Shaping a minibinder against a pyrophosphokinase

The site in question poses a mixed chemical problem. Nonpolar and aromatic side chains on the target's helices lie close to arginines and to loops containing proline and tryptophan, so a binder must cover greasy surface while accommodating charge beside it. The target is 2-amino-4-hydroxy-6-hydroxymethyldihydropteridine pyrophosphokinase from Thermodesulfobacteriota, and the binder is a helical protein of 82 residues. None of these binders has been made or assayed; all structures and binding effects are predictions.

Target sequence: MHKVFVGIGSNLGDKKSYCKRALAFLNILPQTKIKRCSSFYLTEPVKEKNQPWFLNLVVLLQTDLGYQQLFFWLKHIEHILGRFPTWEKGPRIIDLDLLLYDDLIINSPNLIIPHPQFHKRGFVLAPLAEIAQEEIHPLLKQSFKQLWANHKFKEWVIRLK

Starting binder: SLEELARKVEALFRKHGIEVDFRSDEQVRRLAERFRRAKGPKEDVLADFLEDYLEGRERGDERGALRALADVLGAAEIYFSQ

Predicted structure:
């Protein structure tokens, strides 16, 4: 069994519905269980100021899937959820990001673990600190609590109940 | 369209030995109950999406019914892949 953190985000359409459906699909994956789920966070877009705000959360999974199989399934779930959108357009209404897989360090052309931006994203760090504050980033050698406390992002990250 | 998606979902279930007509709320309800009786988390996900489809139909919410049926298809594809 492997310990995995996945980031979930949506900024188009019925964001809460998309995030909840993503959770349901994670729960149906072979050999996989959701162990912990963060609160939802409402988060301000970083660069494109006129985009809708994001709804974000992070989950802790336990799985027997290898990291490449899991990554493939995460992208497949993104495809399923985008197959029949209820709004005008937008190819990516939901993101499922593989943040960490055990303490592995993978640097391949199509997959980088730990996720290369996660320590730079308040909308990832806040939920990680909520559900796994003592976990250590395998490259940075800091706990999620430390990474969150020391970040200097300007964008709003608001925990919802 | 909803009809096209329903035929696709029906074909997938039939391939795995399950006959269901998504135009029949009674047959869909029985299928959801069948999955619910298994008392597994994966079957509960399928039952939840089937019940969402029924709710969408009851309300006349075609977009909601279409979304739920797409979720049934996606979930069934994963479920039957093992």
């Amino acid at each position: 069994m492997h310990k995995v953190f996945v980031g979930i985000g949506s900024n188009l359409g019925d964001k809460k519905s998309y995030c909840k459906r993503a959770l349901a699909f994670l729960n149906i994956l072979p050999q996989t269980k959701i162990k912990r789920c963060s609160s939802f966070y409402l988060t301000e877009p970083v660069k494109e100021k006129n985009q809708p705000w994001f709804l974000n959360l992070v989950v802790l999974l336990q799985t027997d899937l290898g990291y490449q199989q899991l990554f493939f399934w995460l992208k497949h779930i993104e495809h399923i959820l985008g197959r029949f959108p209820t709004w005008e357009k937008g190819p990516r209404i939901i993101d499922l990001d593989l943040l960490l897989y055990d303490d592995l360090i993978i640097n391949s052309p199509n997959l980088i673990i730990p996720h290369p931006q996660f320590h730079k994203r308040g909308f990832v760090l806040a939920p990680l600190a909520e559900i796994a504050q003592e976990e250590i980033h395998p490259l940075l050698k800091q706990s999620f609590k430390q990474l969150w406390a020391n970040h200097k992002f300007k964008e709003w990250v608001i925990r919802l109940k | 369209s909803l009809e096209e998606l329903a035929r696709k979902v029906e074909a997938l279930f039939r391939k795995h030995g399950i006959e269901v007509d998504f135009r029949s709320d009674e047959q869909v309800r029985r299928l959801a109950e069948r999955f619910r009786r298994a008392k597994g988390p994966k079957e509960d996900v399928l039952a939840d999406f089937l019940e969402d489809y029924l709710e969408g139909r009851e309300r006349g919410d075609e977009r909601g019914a279409l979304r739920a049926l797409a979720d049934v298809l996606g979930a069934a594809e994963i479920y039957f892949s093992q």

In the starting model, binder helix 3 lays Lys42, Val45 and Phe49 along target Ala24, Phe25 and Ile28. Helix 4 sets Ile78 among nonpolar target residues, while its Asp71 and Glu77 form salt bridges with target Arg21 and Arg83. Each candidate adds one substitution to the running best, initially this design.

The first candidate changes arginine 67 to threonine in helix 4, where the arginine rests against target Arg21, positive beside positive. With threonine, the binder is predicted to bind as before. Thr67 only grazes target Arg21 and Trp87, and binder Leu46 picks up target Ile28. Any relief from repulsion may be offset by lost contact. The running best is unchanged.

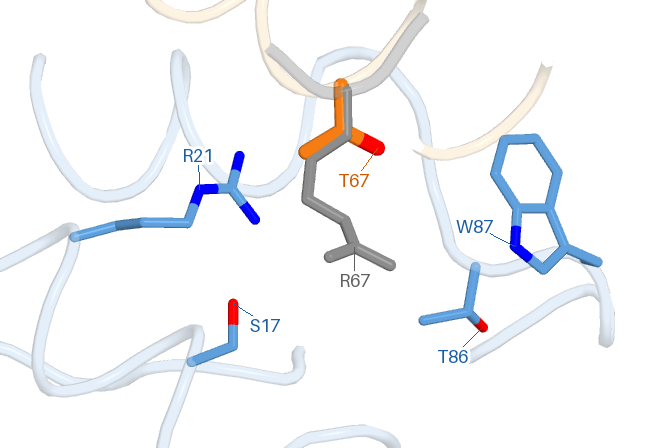
Arginine 67 to threonine near target Arg21 and Trp87, with the old side chain gray, the new one orange and target residues blue. In every panel, a dashed line is a polar contact in that particular model; the discussion ignores those that don't recur across predictions.

Next comes aspartate 44 to methionine, at a helix 3 position with no lasting target contact. The variant is predicted to engage the target about as strongly as the running best. Methionine finds no partner either, so its nonpolar surface probably has nothing to cover. Asp44 stays.

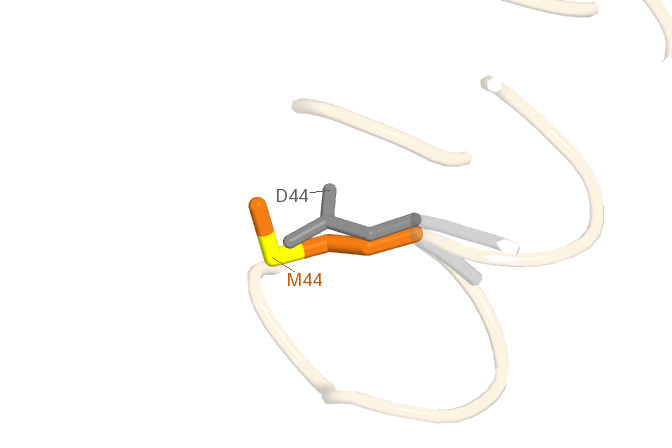
Aspartate 44 to methionine, with no target residue close enough to draw.

Lysine 42 to tyrosine replaces a helix 3 residue that lies against target Ile28 and hydrogen bonds to the backbone of target Leu29. The model expects binding to fall sharply. It cannot place this variant reliably, so there are no new contacts to read. Plausibly, a rigid ring cannot copy lysine's combination of a flexible nonpolar stem and a hydrogen-bonding tip. Lys42 is kept.

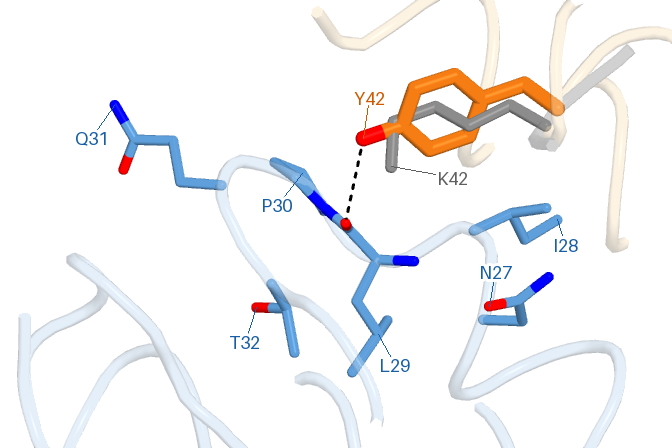
Lysine 42 to tyrosine beside the target stretch from Asn27 to Thr32.

Isoleucine 78 to valine shortens a helix 4 side chain that touches target Phe25, Ile28, Leu29 and Trp73. With valine, predicted binding comes out far weaker. Val78 retains Ile28 and Trp73 but loses the others, and binder Asp71 also leaves Phe25. New contacts from binder Leu66 and Leu73 to target Trp87 and Phe84 do not compensate. Removing one carbon probably leaves this nonpolar patch underfilled, and isoleucine stays.

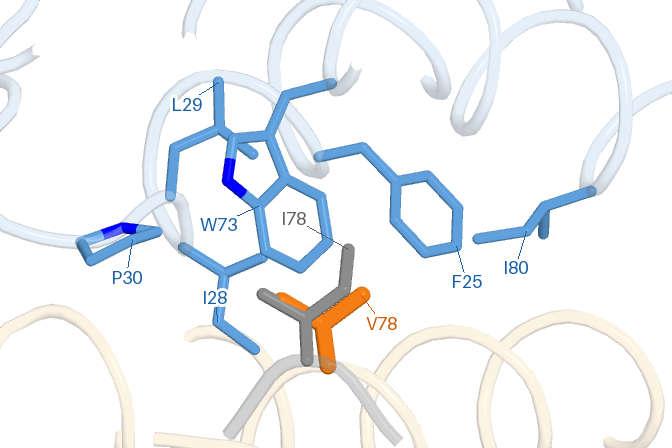
Isoleucine 78 to valine among target Phe25, Ile28, Leu29 and Trp73.

Leucine 66 to tyrosine alters a helix 4 residue with no consistent hold on the target. The binder is now predicted to bind more readily. Tyr66 meets target Phe84, and binder Ile78 gains target Ile80. The longer aromatic side chain likely reaches loop surface that leucine cannot. This candidate becomes the running best.

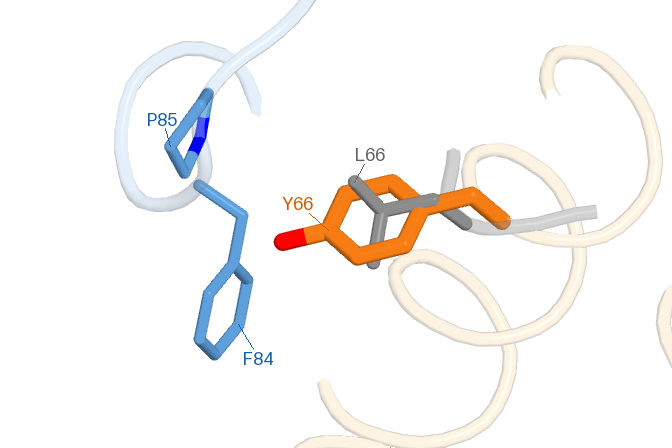
Leucine 66 to tyrosine beside target Phe84 and Pro85.

The next substitution is arginine 67 to tyrosine. In the running best, this arginine still lies against target Arg21 and also forms a salt bridge with target Asp14. The variant is predicted to engage the target far less strongly. Tyr67 instead touches target Trp87 and hydrogen bonds to it. Since threonine was tolerated earlier, losing arginine is an unlikely explanation by itself; the bulky ring may sit awkwardly against the loop. Arg67 remains.

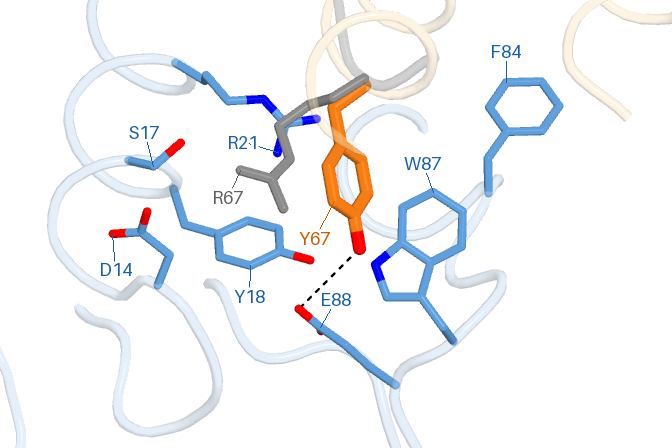
Arginine 67 to tyrosine with target Asp14, Arg21 and Trp87.

Glycine 74 to leucine adds a side chain where helix 4 only brushes target Phe25, Ile80 and Arg83. The model expects a large fall in binding. Leu74 contacts Phe25 and Ile80, and binder Lys42 regains its backbone hydrogen bond to target Leu29, but binder Ile78 loses both Phe25 and Ile80. Leucine seems to displace its neighbor from that surface. The substitution is dropped.

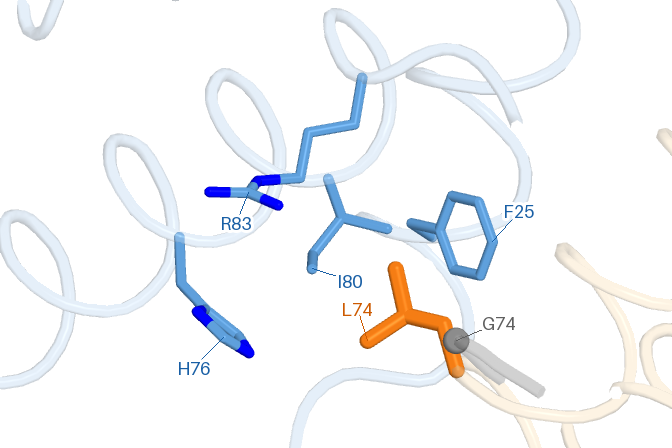
Glycine 74 to leucine facing target Phe25, Ile80 and Arg83.

Proline 41 to valine changes a helix 3 residue that makes no persistent target contact. With valine, computed binding comes out stronger. Val41 rests against target Asn27, extending the helix's footprint. That added contact may explain the gain, though replacing proline could also alter the local backbone. Val41 joins Tyr66 in the running best.

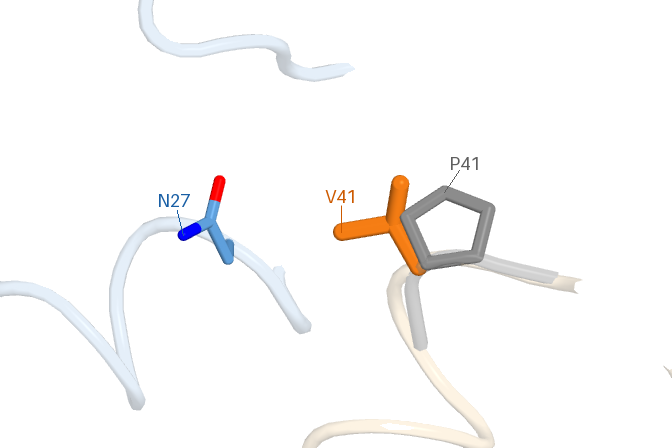
Proline 41 to valine next to target Asn27.

Glycine 74 to serine returns to the position that skims target Phe25, Ile80 and Arg83. The binder is predicted to bind more readily. Ser74 touches Phe25 and Ile80 while binder Ile78 keeps Phe25, though it loses target Leu29. Binder Lys42 recovers its backbone hydrogen bond and Tyr66 reaches target Pro85, while the bridge from binder Glu77 to Arg83 disappears. Serine probably fills the gap without leucine's disturbance. It is carried into the running best.

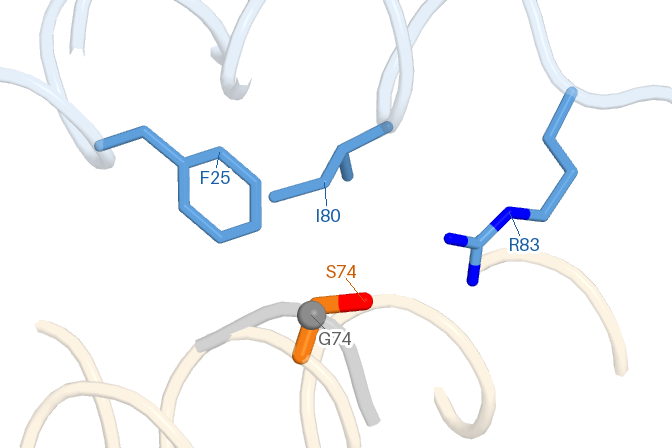
Glycine 74 to serine facing target Phe25, Ile80 and Arg83.

Glutamate 62 to lysine reverses a charge on helix 4 that only fleetingly meets target Trp87. The variant is predicted to engage the target about as strongly as the running best. Lys62 has no regular partner, suggesting that this position is too peripheral for its charge to matter. Glu62 stays.

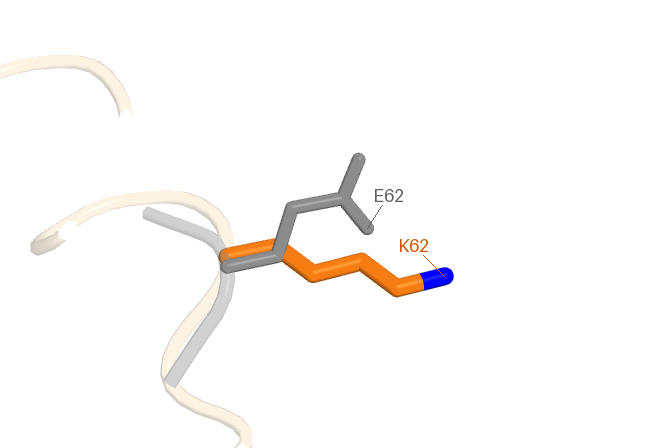
Glutamate 62 to lysine, with no target residue within drawing range.

Arginine 67 to glutamate reverses the charge that sits against target Arg21. The model expects binding to hold. Glu67 touches target Phe84 and forms no salt bridge with Arg21, while binder Tyr66 loses target Pro85. Together with the threonine result, this suggests that the neighboring positive charges cost little overall. The running best keeps arginine.

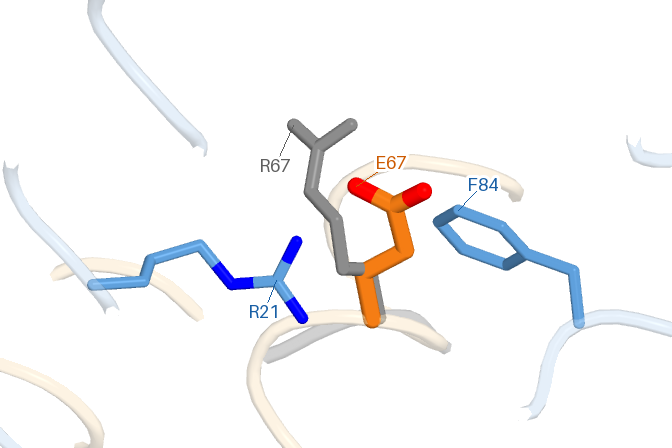
Arginine 67 to glutamate with target Arg21 and Phe84.

Glutamine 82 to tryptophan changes the binder's last residue, which in the running best hydrogen bonds to the backbone of target Ile28 and lies against target Pro30. With tryptophan, predicted binding comes out much weaker. Trp82 settles on nothing. The slender amide probably secures the chain end in a way the large ring cannot, and Gln82 is retained.

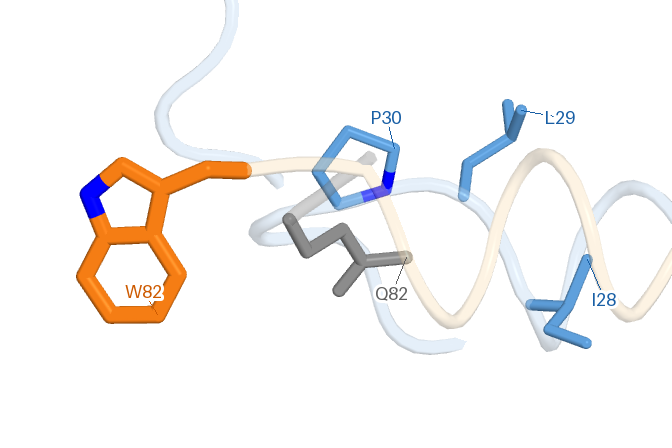
Glutamine 82 to tryptophan near target Ile28, Leu29 and Pro30.

Isoleucine 78 to valine now appears on the updated running best, where the isoleucine touches target Phe25, Ile28 and Trp73. The binder is predicted to bind far less readily. Val78 again holds Ile28 and Trp73 but misses Phe25. The same loss in two backgrounds supports the idea that reaching this ring matters. Ile78 stays.

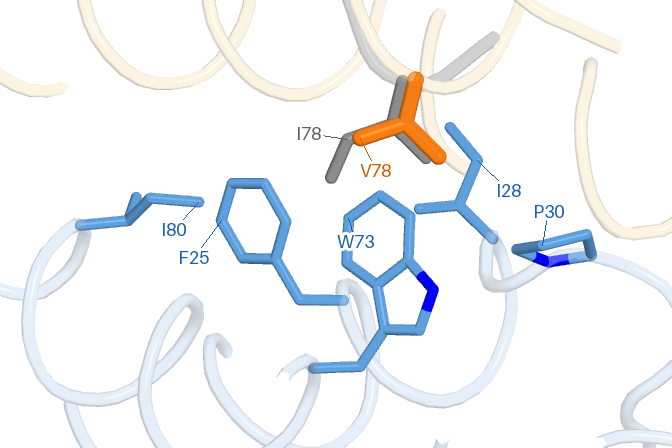
Isoleucine 78 to valine among target Phe25, Ile28 and Trp73.

Serine 74 to glutamate enlarges the residue lying against target Phe25 and Ile80. The variant is predicted to engage the target about as strongly as the running best. Glu74 keeps both contacts and adds a salt bridge to target Arg83, while binder Tyr66 loses target Pro85. Size alone therefore cannot explain the leucine result. Glutamate's flexible stem may fit where leucine's branched end does not, with the bridge roughly repaying the cost of confining a charge. Serine remains.

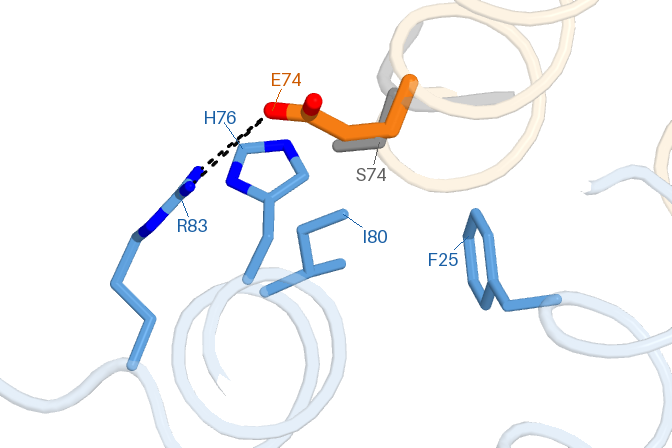
Serine 74 to glutamate with target Phe25, Ile80 and Arg83.

Tyrosine 79 to glutamine replaces a helix 4 ring that rests on target Ile28 in the running best. The model expects binding to drop steeply. Gln79 makes no lasting contact, and binder Leu46 loses Ile28 too. The ring likely both covers that residue and supports the packing around it. Tyr79 is kept.

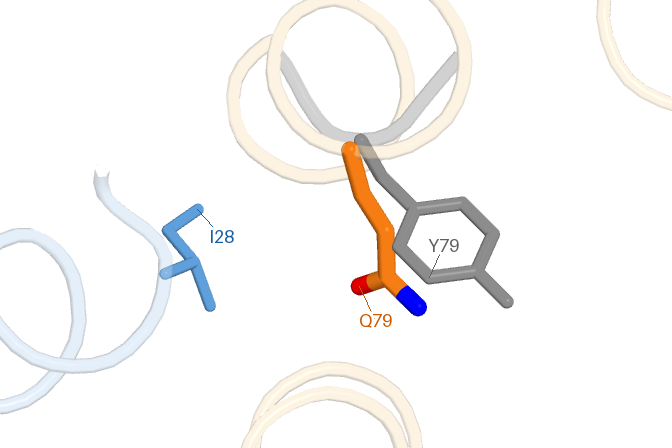
Tyrosine 79 to glutamine beside target Ile28.

Alanine 75 to aspartate changes a small helix 4 residue that sits against target Phe25. With aspartate, predicted binding comes out far weaker. The model finds no dependable arrangement for the complex. A likely reason is that a carboxylate pressed against this ring would give up water without gaining a partner. Ala75 stays.

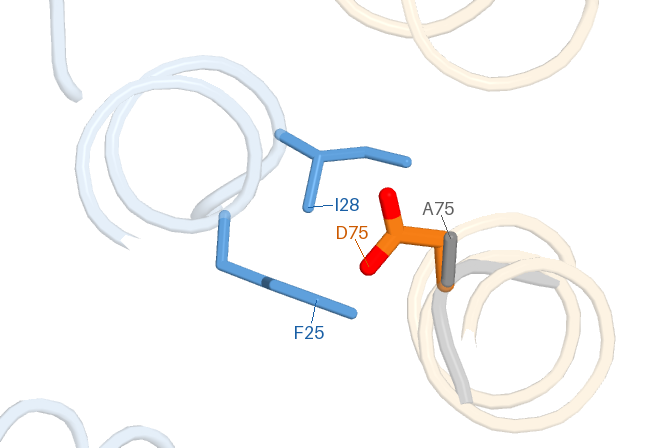
Alanine 75 to aspartate, laid onto the earlier design's pose, with target Phe25 and Ile28.

The best design overall carries leucine 66 to tyrosine, proline 41 to valine and glycine 74 to serine. It is predicted to bind far better than the starting binder, and its interface is modelled with confidence.

Final binder: SLEELARKVEALFRKHGIEVDFRSDEQVRRLAERFRRAKGVKEDVLADFLEDYLEGRERGDERGAYRALADVLSAAEIYFSQ

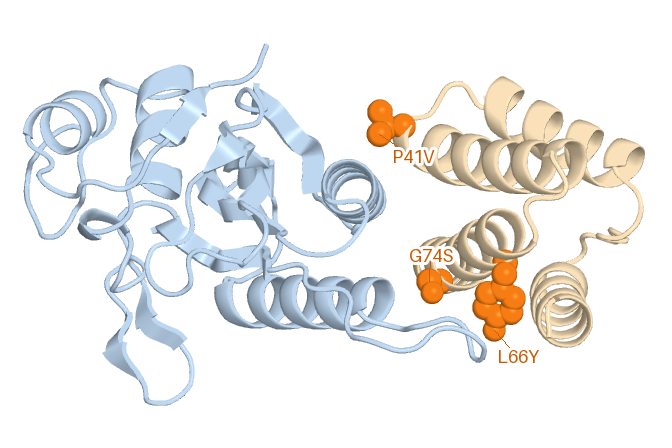
The whole final complex, with the target pale blue, the binder pale orange and side chains that differ from the start as orange spheres.

The predictions favor a binder that closely covers target Phe25 and Ile28. Binder position 78 needs isoleucine's reach, 79 favors its aromatic ring, and 75 suits a small uncharged side chain. Position 74 does well with serine and tolerates glutamate. Binder Val45, Leu46 and Phe49 complete the nonpolar face and Asp71 pairs with target Arg21, although these positions were never varied.

Around that center, the predictions favor slender hydrogen bond donors at binder positions 42 and 82 for the target backbone at Leu29 and Ile28. They also favor valine at 41 against target Asn27, and tyrosine at 66, which in the final model lies on target Pro85 and Trp87. Changing the charge at binder positions 44, 62 or 67 offers little. The things to avoid are large rings at 42, 67 and 82, leucine at 74, a charge at 75, and smaller side chains at 78 or 79 that leave the target's nonpolar patch uncovered.